# Designing an antibody against a DUF2007 domain

The binder covers a surface made of helices, strand edges and connecting loops on a DUF2007 domain-containing protein from a Nitrospirota bacterium. This patch mixes charged side chains with small residues and exposed hydrophobic groups.

Target: MSREDEQGQQWVVFRTVYDPTEAAMIKDLLESGGIDVIVRSSKVTPYPVNIGRMGEVKILIRSSDLEEARKIIPED

Starting antibody Fv: VH: QVQLQQSRAELARPGASVKMSCKASGYTFTNYAIQWVKQRPGQALEWIGYISSLTGRIKNNQKFKDKATLTADKSSSTAYMQLSSLTSDDSAVYYCARYRPDESYWGQGTTLTVSS VL: DIVLTQSPAILSVTPGDSVSLSCRASQSVEDILHWYQQRSHESPRLLITYASTLASGIPSRFSGNGSGTDFTLNINSVETEDFGMYFCQQVWSEPKTFGGGTKLEIK

Binder residues carry the prefix HC (heavy chain) or LC (light chain), and unprefixed residues belong to the target. Numbering runs sequentially along each chain, without an antibody scheme. Every structure and outcome here comes from a prediction model, with nothing measured in a lab. Each round is compared with the working design, the best so far.

## The edges of the site

Round 1 pairs LC S93G with LC E94I, and computed binding is essentially unchanged. The serine only grazes the target. Isoleucine still rests against R62 but lacks the glutamate's salt bridge to it and backbone hydrogen bond to Q9. Removing a negative charge near D36 may offset those losses. The starting design stays.

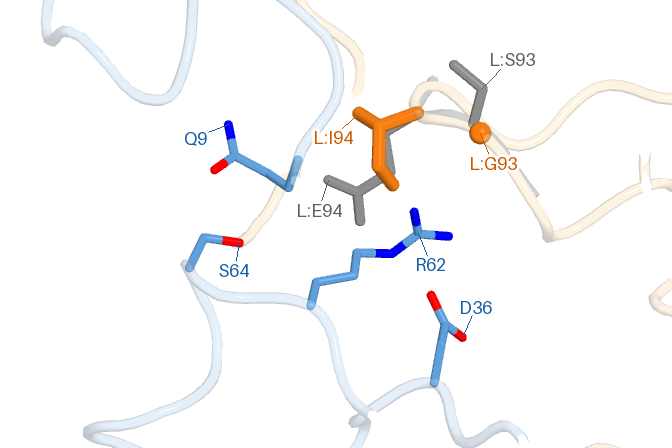
LC S93G and LC E94I near Q9, D36 and R62, with old side chains gray, new ones orange and target residues blue. The close-ups each come from a single predicted structure, whose polar contacts are dashed; the text follows the consensus of the predictions, so the two can differ.

In round 2, HC R57K leaves predicted affinity about level and is not adopted. Lysine keeps the contact with E68 but loses the salt bridge to D65 and the hydrogen bond to the S64 backbone. These links appear dispensable, perhaps because HC K59 also pairs with D65 in the starting design.

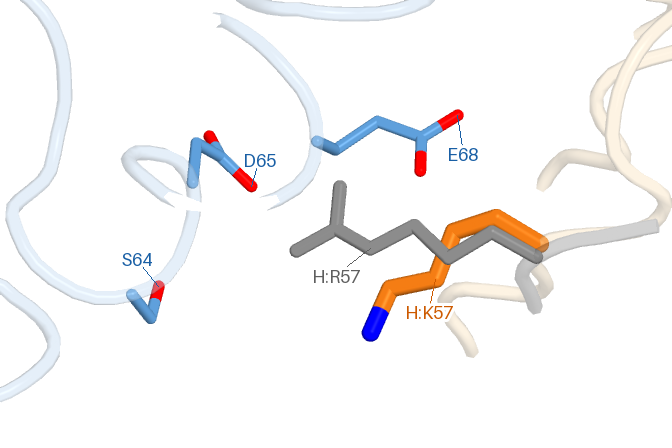
HC R57K beside S64, D65 and E68.

## The helix from K27 to G33

Round 3 introduces HC P101H, and computed binding goes up. Proline simply lies against E31. Histidine touches K27, hydrogen-bonds to D28 and bonds to E31 through its backbone, although HC Y99 loses its packing there. The new polar links plausibly suit this charged helix, and the mutation enters the working design.

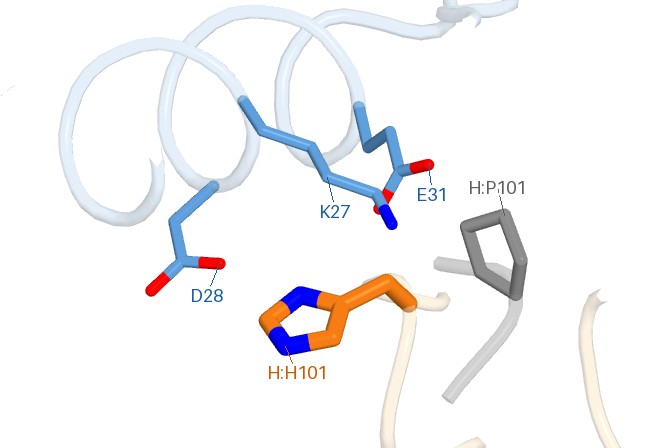
HC P101H with K27, D28 and E31.

HC A33L, in round 4, gives a poorer predicted binder. Alanine sits against G33 and shares a backbone-to-backbone hydrogen bond with S32. Leucine contacts G34 instead, and although HC Y50 and HC R57 gain bonds to the G34 backbone, HC Y32 leaves S32 and HC T55 leaves E68. The larger side chain probably crowds this close approach, so alanine stays.

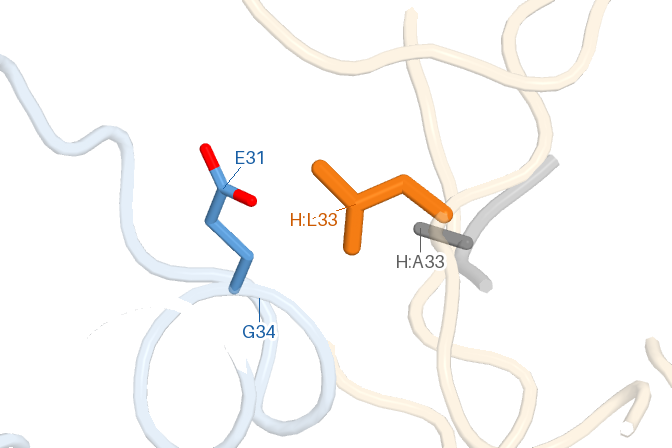
HC A33L near E31 and G34, with the old binder laid onto the new pose.

Round 5 combines HC Y99I and HC R100L, with no clear change in predicted affinity. HC 99 makes only marginal contact either way, while leucine at HC 100 trades the arginine's packing on D28 for packing on E31 and S32. Neither original side chain seems essential in this pose, but the pair is not carried forward.

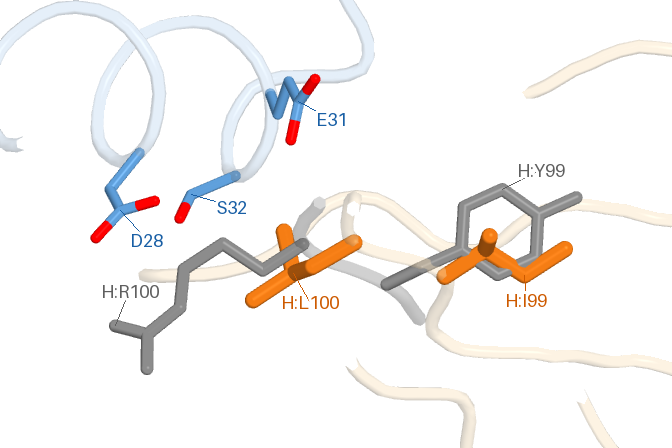
HC Y99I and HC R100L beside D28, E31 and S32.

## Around D36 and the strands

Round 6 makes HC H101Y and LC E94N, which together are predicted to destabilize the complex. Tyrosine only brushes E31 and D36, giving up the histidine's hydrogen bonds. Asparagine keeps the backbone bond to Q9 but loses the R62 salt bridge. Since round 1 tolerates losing that bridge, HC 101 is the likelier cause, though neither mutation is tested alone. Both are dropped.

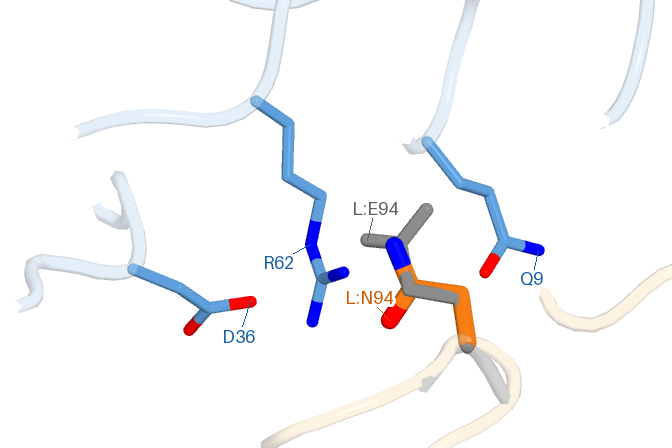
LC E94N among Q9, D36 and R62.

With HC H101F and LC V91L in round 7, predicted affinity is higher. The pose shifts, and phenylalanine leaves K27 and D28 to settle against W11, D36 and I38, keeping the backbone bond to E31. Leucine retains the backbone bond to R62 but not the valine's packing on D36. HC R100 gains a salt bridge to E31 and HC L54 meets S32, while HC Y32 and HC A33 release the helix.

Covering W11 and I38 with a nonpolar ring is a plausible benefit. Tyrosine does not settle there in round 6, perhaps because of its hydroxyl or its different light-chain partners. The credit belongs to the pair, and both join the working design.

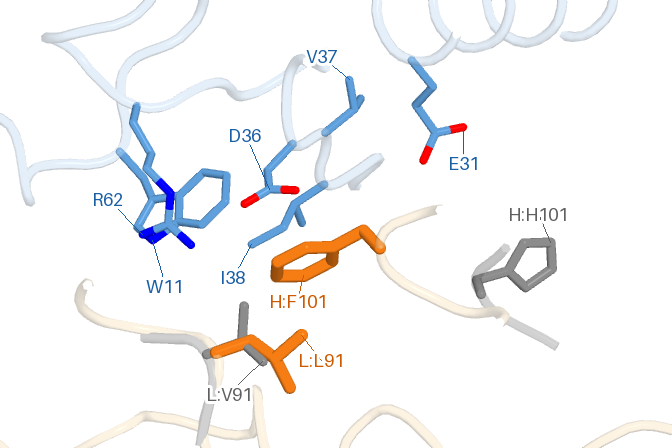
HC H101F and LC V91L near W11, E31, D36, I38 and R62, with the old binder laid onto the new pose.

## The helix and the light-chain loops

In round 8, HC R100Q makes computed binding go down. Arginine now forms salt bridges with D28 and E31 and a hydrogen bond with S32, whereas neutral glutamine hardly reaches the helix. HC L54 also leaves S32. The positive charge seems to matter more in the shifted pose than in round 5, and arginine stays.

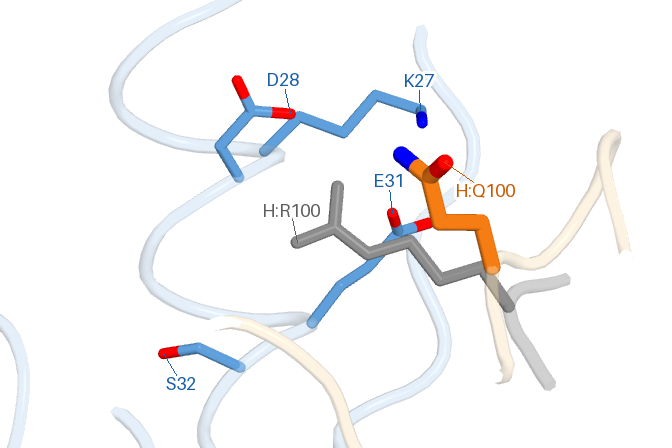
HC R100Q facing K27, D28, E31 and S32.

The round 9 variant, LC Y50I with LC S93G, is expected to be a weaker binder. The tyrosine's faint contact with V37 disappears, as does a hydrogen bond from the serine to Q9. That bond is absent in round 1, which may be why glycine is tolerated there, but such small changes explain the result only partly. Neither mutation is kept.

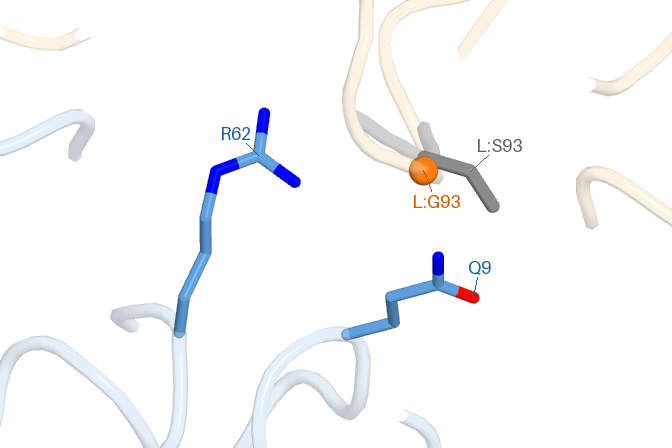
LC S93G near Q9 and R62.

## The G34 loop and the strand face

Round 10 brings HC Y50F and HC S52R, and predicted affinity is lower. Phenylalanine still lies on G34 but has no hydroxyl to bond to its backbone. Arginine touches G33 and forfeits the serine's bond to the S32 backbone, while HC R57 switches its salt bridge from D65 to E68. Exposed target backbone appears to favor well-placed hydroxyls, and both are retained.

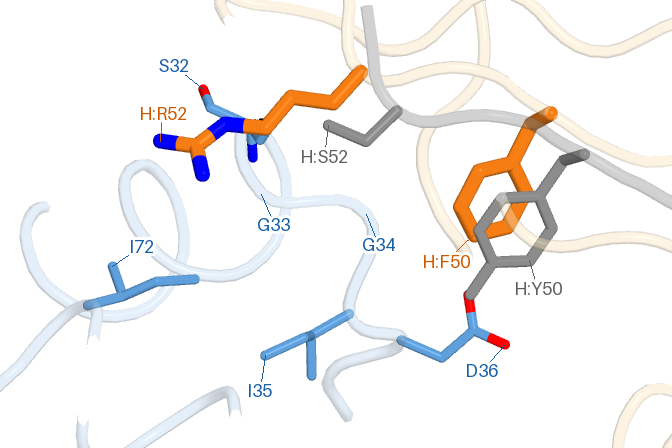
HC Y50F and HC S52R along S32, G33, G34, I35 and D36.

LC D31S and LC W92L, in round 11, yield a far poorer predicted binder. In the working design, the aspartate pairs with R40, and the tryptophan lies against W11 while its backbone bonds to W11 and R62. The variant cannot be placed reliably, so its contacts are unknown. Losing the charge pair, the aromatic surface or both could be responsible, and the pair is discarded.

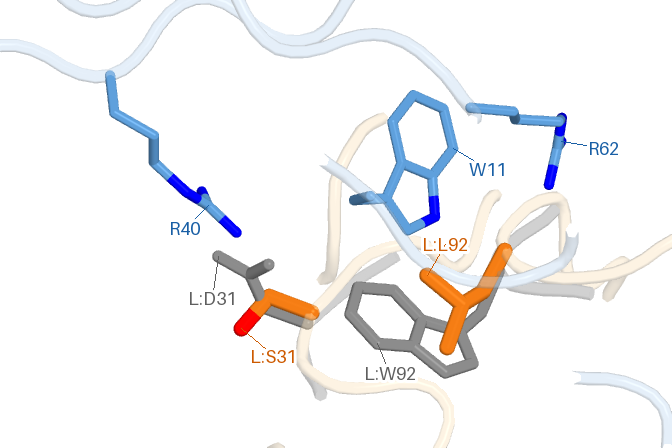
LC D31S and LC W92L near W11, R40 and R62, with the variant laid onto the earlier design's pose.

Round 12 makes LC S93Y and LC E94D, which are predicted to stabilize the complex. Tyrosine exchanges the serine's bond to Q9 for packing on E4. The shorter aspartate preserves the Q9 backbone bond and R62 salt bridge. Elsewhere, HC Y50 gains packing and a hydrogen bond with D36, and HC R57 bonds to the G34 backbone. Wider coverage and a closer fit to the loop may both contribute. The working design takes both mutations.

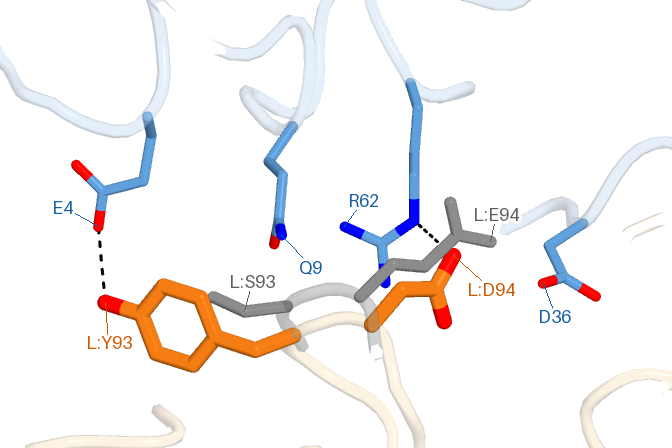
LC S93Y and LC E94D with E4, Q9, D36 and R62.

## The center of the interface

In round 13, HC F101N with LC L91V sends computed binding sharply down. The small, polar asparagine loses the ring's packing on W11, D36 and I38 and the backbone bond to E31. Valine loses the backbone bond to R62, and HC N31 and HC R100 both release S32. A new salt bridge from HC K59 to D36 does not compensate. This supports a role for hydrophobic bulk here, without separating the two positions. Both stay as they are.

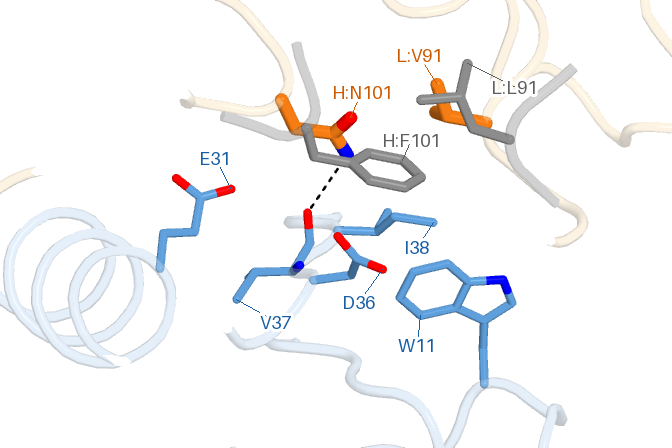
HC F101N and LC L91V near W11, E31, D36, V37 and I38.

Round 14 pairs HC S52Y with HC Y99S, and the result is expected to be a weaker binder. The new tyrosine abandons the serine's S32 bond and takes over the G34 contacts of HC Y50, which also leaves D36. Serine at HC 99 loses the hydrogen bond to D36, presumably for lack of reach. As in round 10, bulk at HC 52 seems disruptive, and the pair is set aside.

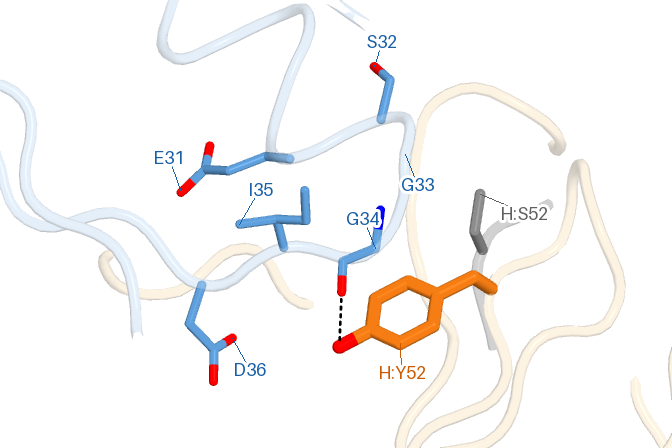
HC S52Y beside S32, G33, G34 and D36.

With HC T55S and HC Y99P in round 15, predicted affinity is much lower. HC 55 is peripheral with either side chain. Proline loses the tyrosine's bond to D36, HC R100 loses its E31 salt bridge and S32 bond, and HC L54 leaves S32. Proline's rigid backbone may distort CDR-H3, although its effect is not isolated. Neither mutation is adopted.

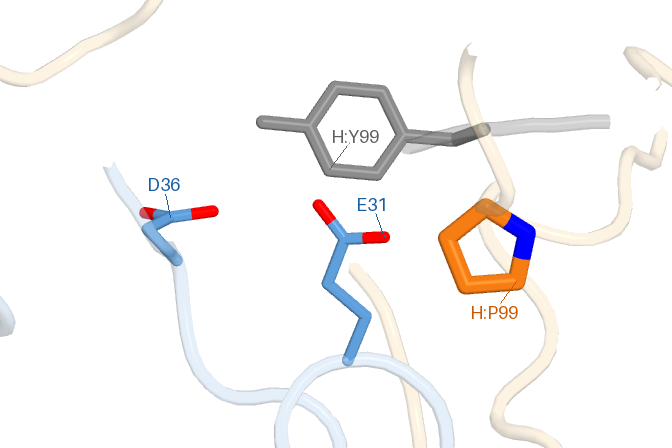
HC Y99P near E31 and D36.

## What the target wants

The best design comes from round 12 and carries HC P101F, LC V91L, LC S93Y and LC E94D. It is a far better predicted binder than the start, with a confidently modelled interface.

Final design: VH: QVQLQQSRAELARPGASVKMSCKASGYTFTNYAIQWVKQRPGQALEWIGYISSLTGRIKNNQKFKDKATLTADKSSSTAYMQLSSLTSDDSAVYYCARYRFDESYWGQGTTLTVSS VL: DIVLTQSPAILSVTPGDSVSLSCRASQSVEDILHWYQQRSHESPRLLITYASTLASGIPSRFSGNGSGTDFTLNINSVETEDFGMYFCQQLWYDPKTFGGGTKLEIK

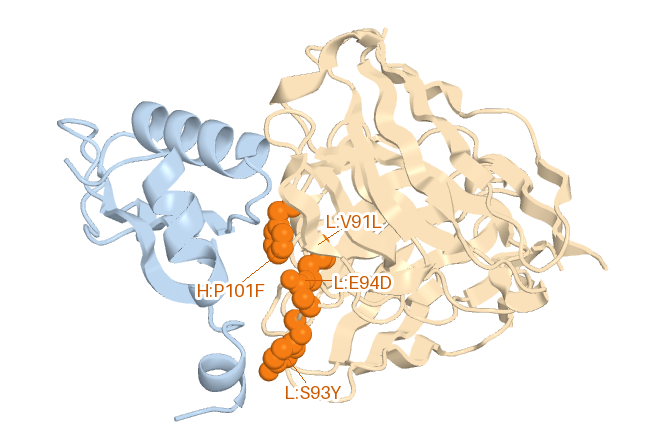
The whole final complex, with the target pale blue, the binder pale orange and side chains that differ from the start as orange spheres.

The predictions favor a hydrophobic center, with phenylalanine at HC 101 and tryptophan at LC 92 covering W11 and I38, alongside leucine at LC 91. Around it they favor complementary charges: arginine at HC 100 for D28 and E31, aspartate at LC 31 for R40, and aspartate at LC 94 for R62, paired with tyrosine at LC 93 against E4. The stretch from S32 to D36 suits hydroxyl groups, from tyrosines at HC 50 and HC 99 and a small serine at HC 52.

The predictions argue against bulk at HC 33 or HC 52, proline at HC 99, a small polar residue at HC 101 and, in the final pose, glutamine at HC 100. Most of these preferences come from paired mutations, so they are firmer for the combinations than for any single residue.